The target is a bacterial YCII-related domain-containing protein.

Target sequence: MTRPTFLYVLRLAANLQQDSAWTDRERGLVGAHFQYLKAATEAGQVLLAGRTNEPLDKTFGLVIFEADDESAARRFMEGDPAVKAGVMLATLHPYAVALKR

Starting nanobody, numbered sequentially rather than by an antibody scheme: DVQLVESGGGLVQAGGSLRVSCAASGRTDIINAVGWFRQAPGKEREFVAAIRWYDGKTYYADSVKGRFTISRDSAKNTVYLQMNSLKPEDTAVYYCAADQAWFPLPGSAEKFYDYWGQGTQVTVSS

The predicted pose of the binder on its target:
Amino acid sequence: MTRPTFLYVLRLAANLQQDSAWTDRERGLVGAHFQYLKAATEAGQVLLAGRTNEPLDKTFGLVIFEADDESAARRFMEGDPAVKAGVMLATLHPYAVALKR
Amino acid sequence: DVQLVESGGGLVQAGGSLRVSCAASGRTDIINAVGWFRQAPGKEREFVAAIRWYDGKTYYADSVKGRFTISRDSAKNTVYLQMNSLKPEDTAVYYCAADQAWFPLPGSAEKFYDYWGQGTQVTVSS
């Protein structure tokens, strides 16, 4: 049973690309974001989630996941607590897994 | 998952120095930050210091700035807390903790840390 694959790409909102801008609120939202993706990974919907180890103005995250169609994929992306709250900006892309070990 | 083991606690006279260590093992590639917390008898656990894993940036509670230094040996997956100019008020069980969430700035609240060591006792006598 193979559902279409999508990718969303995450970047920190511009105003959060400096350490001094962060409060416990933003930290909590990033924690909720992690739990959202962890649950979706355990449920099999997310195939891979990760981030680059780079400074705040360059780092980005990738979420590769399955959804029934683009509308469902967008709801999943927009349901991410960090996206919903504007801590991270996200773009959604149809995706093909060409190679996997 | 990540396992954390503290060591190096002990008894030291006021004004003295002590270094505690936290050895990390398991999925250390997912660590975002390591922090030190401490809990004195009858008190809540409080933040002491943290180090961001990928670039080594350090953060300190005001009560320890200038006296404590957190550092990392990436070759050994070990974090150190060098404690100088120790006071009786520094007496506590010291815990290391690891945060794996993508988090540009380590949190100072214990709820942001997913993995915890068992603690090491530091006692500062007068």

All structures and binding effects described here are computed, not measured.

Q: Evaluate Asn32Tyr: is it a better binder, a worse one, or equivalent?

A: Equivalent, by prediction. In the binder's CDR1, Asn32 only grazes target Arg51, whereas the tyrosine ring rests against it. Meanwhile binder Phe112 loses contact with target Asp24, which may offset any gain. The starting design remains the parent, the best design so far, on which each variant is built.

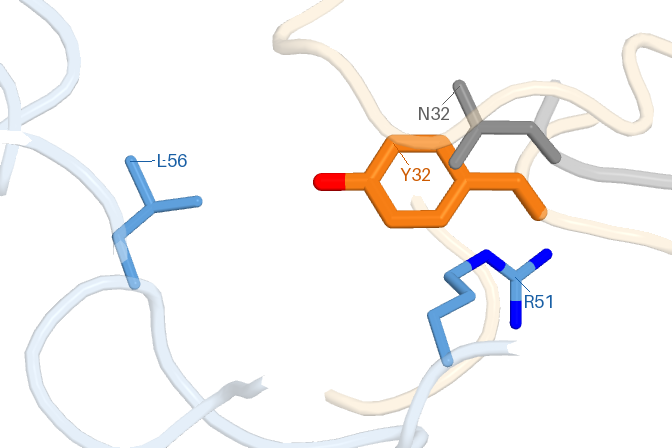
Asn32Tyr near target Arg51 and Leu56, with the old side chain in gray, the new one in orange and target residues in blue. The close-ups each come from a single predicted structure, whose polar contacts are dashed; the text goes by what most predictions agree on, which may be fewer bonds.

Q: How is binding affected by Asn32Thr?

A: Hardly at all, in the model. Threonine also packs against target Arg51, and contacts shift in the binder's CDR3. Trp102 trades target Thr59 for His33 and Gly50, while Phe103 trades target Arg27 and Val30 for Leu12. The exchange appears even, and the parent stays.

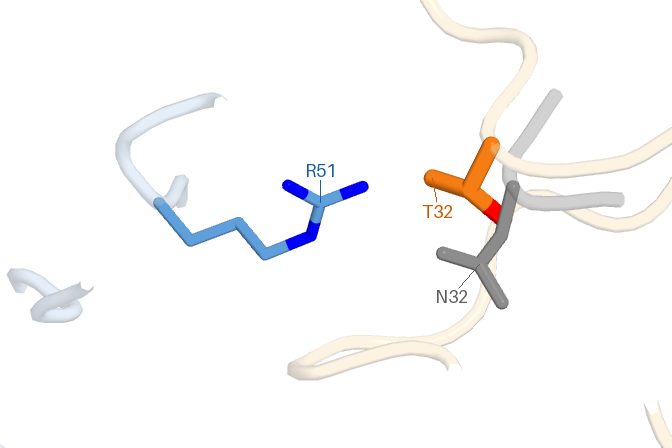
Asn32Thr beside target Arg51.

Q: Should I expect Asn32Ala + Trp102Phe to boost binding?

A: No, expect no real change. Ala32 stays at the fringe of target Arg51. In CDR3, Phe102 keeps tryptophan's contacts with target Arg51 and Met88, leaves Thr59, reaches Leu10, His33, Gly50 and Gly61, and adds a backbone hydrogen bond to Arg51. However, binder Phe103 moves off target Arg27 and Val30, and binder Pro104 off target Trp22. The smaller ring seems to settle differently without improving the overall fit, and neither edit is kept.

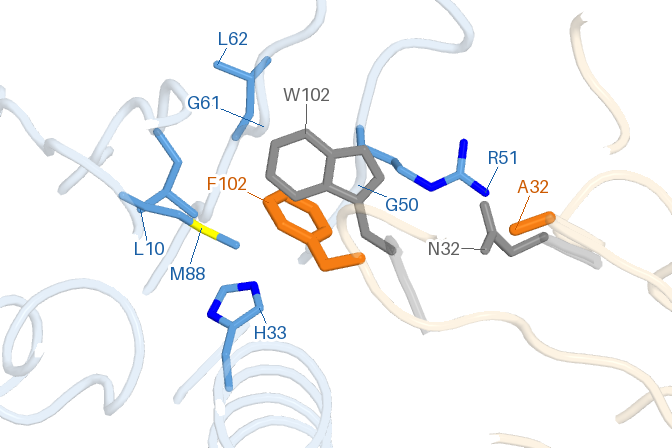
Trp102Phe and Asn32Ala with target Leu10, His33, Arg51 and Met88.

Q: Is the Ser108Leu variant going to bind the target worse?

A: No, it is predicted to bind about equally. Ser108 in CDR3 has no lasting contact, while leucine lies against target Arg27, whose long side chain offers some nonpolar surface. Binder Trp102 gains target Phe34 but loses Thr59 and Met88, and binder Phe112 leaves target Asp24. The new packing brings no net benefit, so Ser108 stays.

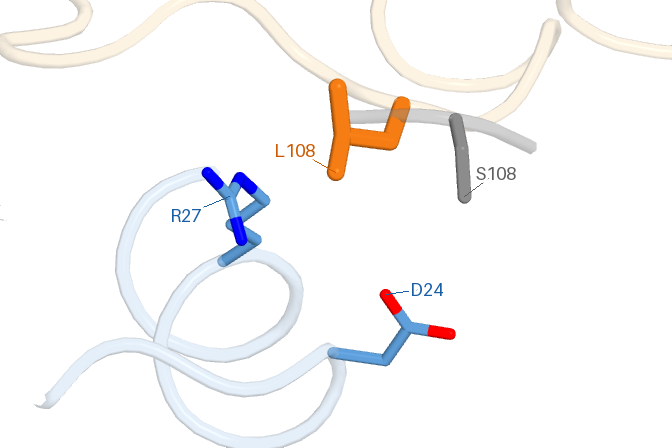
Ser108Leu near target Asp24 and Arg27.

Q: Weaker or stronger: the binder with Phe103Thr?

A: Neither, as modelled. Phe103 covers Arg27 and Val30 on a target helix, and the smaller threonine retains only Arg27. Binder Asn32 gains a hydrogen bond to target Arg51. The parent is unchanged, but this single edit suggests that position 103 does not need an aromatic ring.

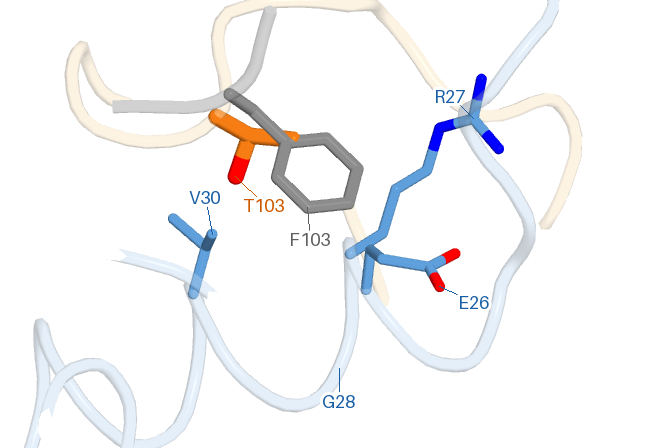
Phe103Thr beside target Arg27 and Val30.

Q: Characterise the binding outcome of Lys57Arg + Phe103Ser.

A: Predicted binding is essentially unchanged. In CDR2, Arg57 preserves lysine's salt bridge with target Asp19, as suits another positive side chain, although binder Arg52 loses its own bridge to that aspartate. Ser103 holds on to target Val30 but not Arg27. Position 103 again appears tolerant of a small polar residue. Neither edit is carried forward.

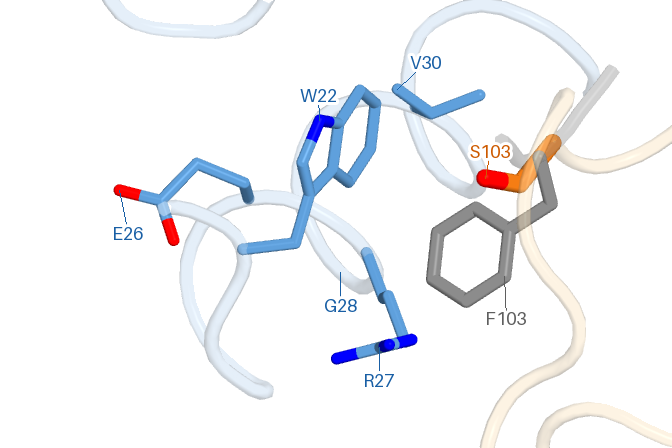
Phe103Ser near target Trp22, Arg27 and Val30.

Q: Evaluate Leu105Ile + Phe112Leu: better, worse or equivalent?

A: The prediction is equivalent binding. Both positions lie in CDR3. Ile105 keeps leucine's packing with target Asp19 and Trp22 and exchanges Arg27 for Leu56. Phe112 lay across target Asp24, Arg27 and Gly28, but Leu112 merely brushes Arg27. Either that ring contributes little or other changes compensate, and the paired edits cannot tell us which. The parent stands.

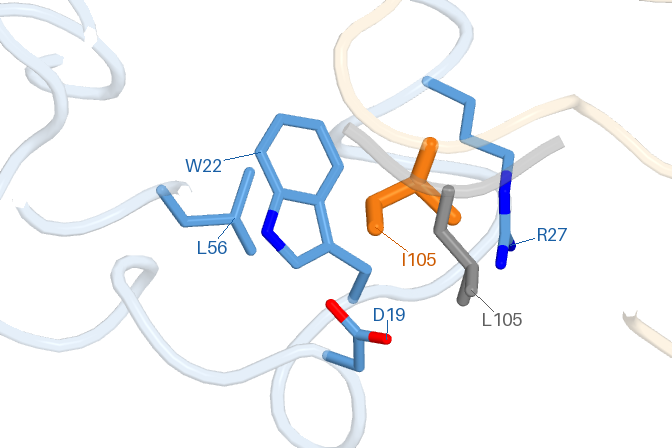
Leu105Ile among target Asp19, Trp22, Arg27 and Leu56.

Q: What does Asn32Asp + Phe103Tyr do to binding?

A: Very little, according to the prediction. Asp32 turns a glancing contact with target Arg51 into a salt bridge. Tyr103 keeps target Val30 and swaps Arg27 for Gly31. Opposite charges attract, but pairing them also means shedding bound water, which may explain the lack of a net gain. Both edits are dropped.

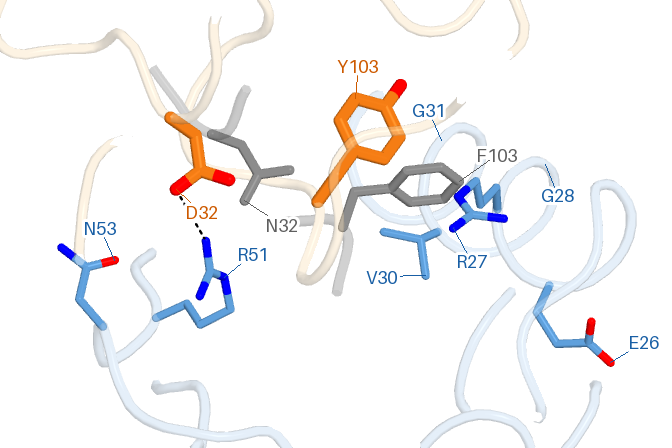
Phe103Tyr and Asn32Asp with target Arg27, Val30, Gly31 and Arg51.

Q: Should I expect stronger binding from Phe103Met + Leu105Val?

A: Yes, a large boost is predicted. Met103 covers target Arg27 and Val30, as phenylalanine did. Val105 still packs with target Asp19 and Trp22, but its side-chain contact with Arg27 gives way to a backbone hydrogen bond. Binder Pro104 also reaches target Val30, and binder Asn32 hydrogen-bonds to target Arg51.

A flexible methionine and a shorter valine plausibly let CDR3 sit closer to the target helix, though neither edit can be credited alone. This variant becomes the parent.

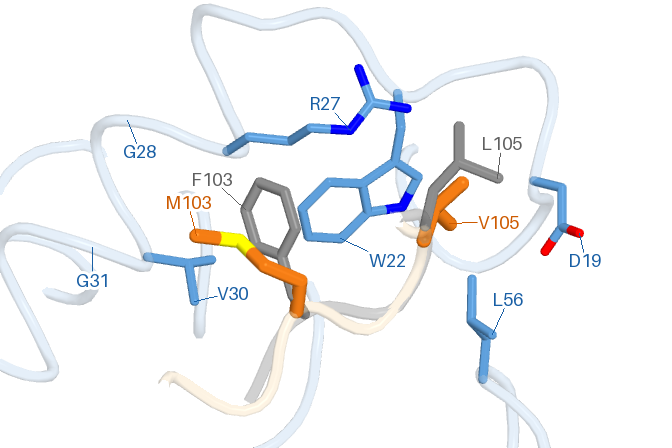
Leu105Val and Phe103Met with target Asp19, Trp22, Arg27 and Val30.

Q: Will the Arg52Lys + Asp55Glu variant bind worse?

A: No, it is predicted to bind better. In CDR2, Arg52 formed a salt bridge with target Asp19, whereas Lys52 sits near the like-charged target Arg51. Asp55 had no stable contact, and the longer Glu55 reaches target Asn53. Binder Tyr54 loses target Glu54 and Pro55, and target Leu56 passes from binder Pro104 to Val105.

Trading a salt bridge for possible repulsion would normally hurt, so these contacts do not readily explain the gain. Both edits enter the parent.

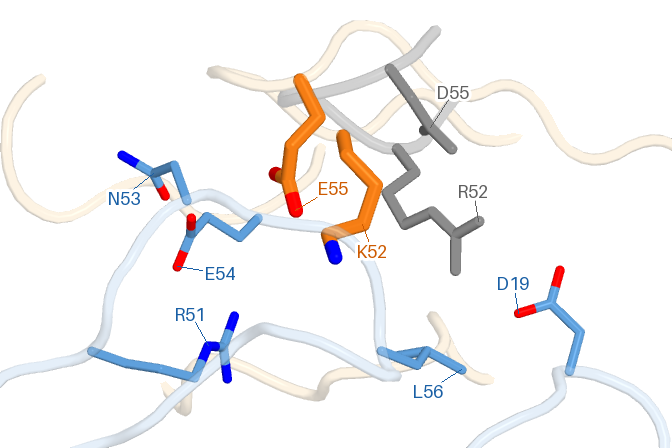
Arg52Lys and Asp55Glu near target Asp19, Arg51 and Asn53.

Q: Weaker or stronger: the binder with Val105Leu + Ala109Ile?

A: Much weaker, by prediction. Val105 packs with target Asp19, Trp22 and Leu56 and makes a backbone hydrogen bond to Arg27. Leu105 only skims these residues, and the bond disappears. Further along CDR3, Ile109 stays as marginal to target Asp24 as alanine was. Binder Pro104 also loses target Val30, and binder Phe112 loses target Asp24.

Added bulk may hold the loop away from the target. The contacts point to position 105, but Ile109 could share responsibility. The parent keeps Val105 and Ala109.

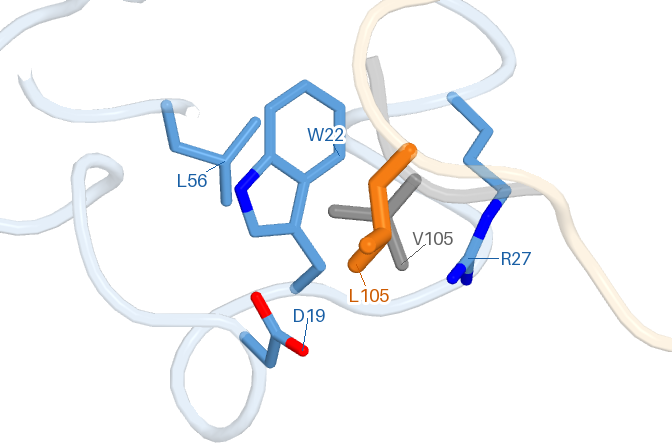
Val105Leu among target Asp19, Trp22, Arg27 and Leu56.

Q: Characterise the effect of Met103Tyr + Phe112Tyr on binding.

A: It is about unchanged in the model. Tyr103 retains methionine's contacts with target Arg27 and Val30 and adds Gly31. Tyr112 keeps the ring's packing with target Asp24 and Arg27 and adds a hydrogen bond to Asp24, while binder Val105 loses target Leu56. Methionine therefore seems replaceable at 103, but the variant offers no advantage and is set aside.

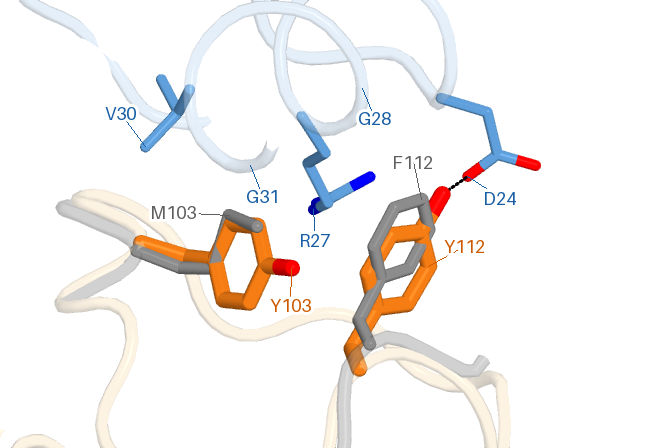
Met103Tyr and Phe112Tyr with target Asp24, Arg27, Val30 and Gly31.

Q: Evaluate Pro104Asp: a better, worse or equivalent binder?

A: A worse binder is predicted. In CDR3, Pro104 sits against the nonpolar target residues Leu12, Trp22 and Val30. Aspartate loses Leu12, and the binder shifts on the target. Binder Trp102 finds new contacts, but binder Asn32 loses its hydrogen bond to target Arg51 and binder Ala101 leaves target Phe34. Placing a charge in such hydrophobic surroundings is probably costly. The edit is discarded.

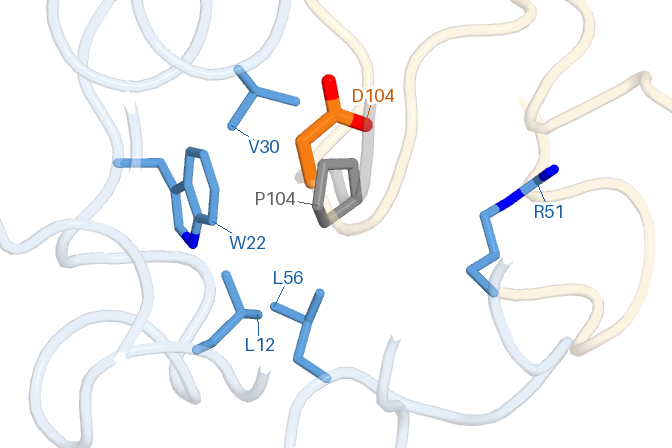
Pro104Asp near target Leu12, Trp22 and Val30.

Q: How is binding affected by Lys52Arg + Ala101Gly?

A: Negatively, the model says. Restoring Arg52 removes the like-charge encounter with target Arg51, but the arginine only brushes target Glu54 and Leu56 and does not recover its bridge to Asp19. In CDR3, Gly101 lacks the methyl group with which alanine packed against target Phe34, and may also loosen the loop. Either edit could cause the decline, which comes despite binder Trp102 gaining target Phe60 and Met88. The parent is retained.

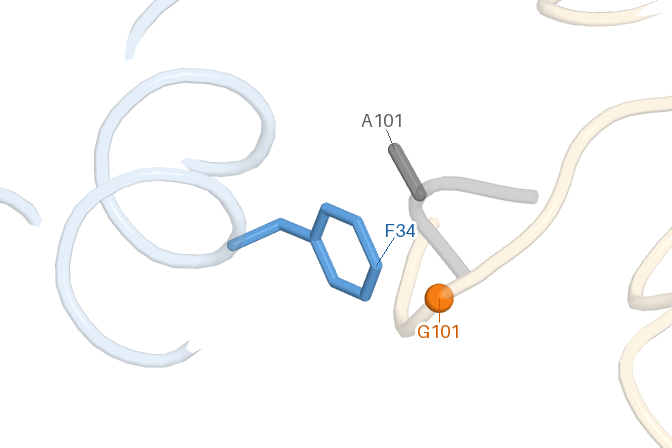
Ala101Gly beside target Phe34.

Q: Should I expect Pro104Tyr to boost binding?

A: Yes, a boost is predicted. Tyrosine keeps proline's contacts with target Leu12, Trp22 and Val30 and extends to Arg51, Leu56, Thr59 and Met88. Binder Met103 gains a backbone hydrogen bond to target Arg51, although binder Gln100 leaves target Phe34.

This edit stands alone, so the gain belongs to it. The ring apparently fills a largely hydrophobic pocket that proline only partly occupied and that suited aspartate poorly. This is the new parent.

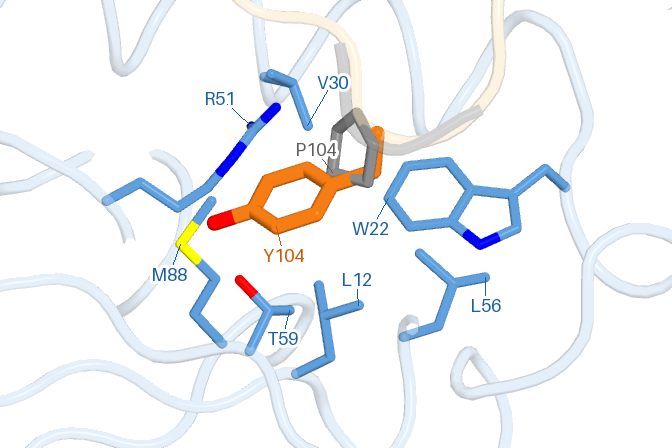
Pro104Tyr among target Leu12, Trp22, Val30, Arg51, Leu56, Thr59 and Met88.

Q: Is the Asn32His + Tyr54Thr variant going to bind worse?

A: Yes, worse binding is predicted. His32 keeps the hydrogen bond to target Arg51, packs against it and adds a bond to target Asn53. In CDR2, Thr54 touches target Asn53 as tyrosine did, and binder Lys52 and Tyr59 gain polar contacts with target Asp19. However, binder Ala101 loses target Phe34, and binder Trp102 stops packing on target Arg51. The lost CDR3 packing may outweigh the polar gains. Neither edit is kept.

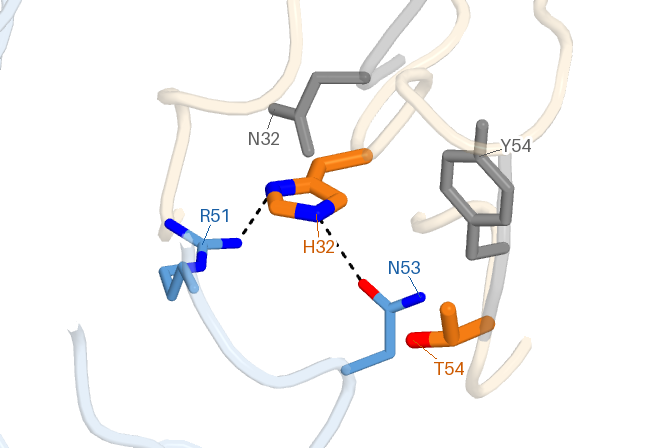
Asn32His and Tyr54Thr beside target Arg51 and Asn53.

Q: Weaker or stronger: the binder with Tyr54His + Gly107Ser?

A: Weaker, as modelled. His54 maintains the packing with target Asn53 and adds a hydrogen bond to it. In CDR3, Gly107 scarcely met target Arg27, whereas serine packs against it and hydrogen-bonds to target Asp24. Yet binder Met103 loses both target Arg27 and Val30. Replacing glycine may reshape the loop, or the loss of Tyr54, shared with the previous variant, may matter. The parent stays.

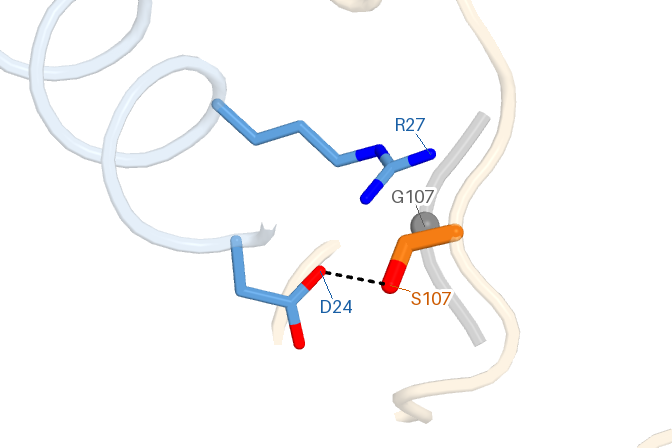
Gly107Ser near target Asp24 and Arg27.

The best design overall carries Arg52Lys + Asp55Glu + Phe103Met + Pro104Tyr + Leu105Val. It is predicted to bind far better than the starting nanobody, and its interface is modelled with confidence.

Final sequence: DVQLVESGGGLVQAGGSLRVSCAASGRTDIINAVGWFRQAPGKEREFVAAIKWYEGKTYYADSVKGRFTISRDSAKNTVYLQMNSLKPEDTAVYYCAADQAWMYVPGSAEKFYDYWGQGTQVTVSS

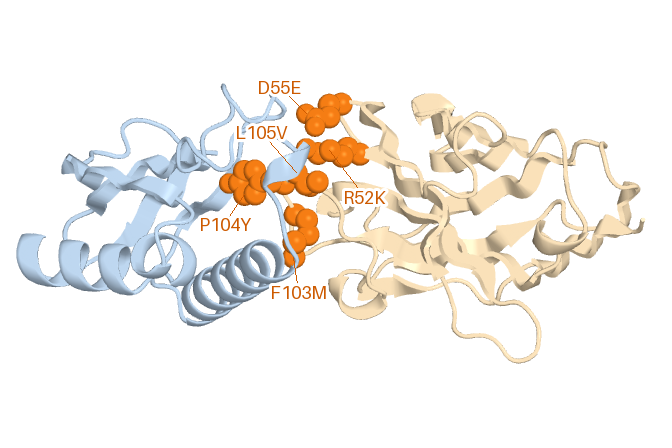
The final complex, with the target in pale blue, the binder in pale orange and side chains that differ from the start as orange spheres.

Against this target, the predictions favor a close-fitting CDR3. Binder position 104 gives the clearest lesson: a large aromatic side chain suits the pocket lined by target Leu12, Trp22, Val30, Leu56 and Met88. At 105 they favor compact valine, against target Asp19 and Trp22, though it was never tested alone. Position 103 is more forgiving, with methionine or tyrosine covering target Arg27 and Val30. Binder Ala101 and Trp102 pack against target Phe34, and an aromatic ring at 112 rests on target Asp24 and Arg27. The binder's backbone also matters in the model, bonding to target Arg51 from positions 102 and 103 and to target Arg27 from 105 and 106.

Around this core, the favored design has positive Lys57 paired with target Asp19, Asn32 hydrogen-bonded to target Arg51, and Tyr54 against target Asn53. Lys52 with Glu55 is preferred as a pair, for reasons the contacts leave unclear.

The predictions argue against a negative charge at 104. They also suggest caution with extra bulk at 105 and 109, removing the methyl at 101, and replacing Tyr54 or Gly107, although these were all tested in pairs. Above all, they favor preserving CDR3 packing over adding hydrogen bonds or salt bridges at its expense.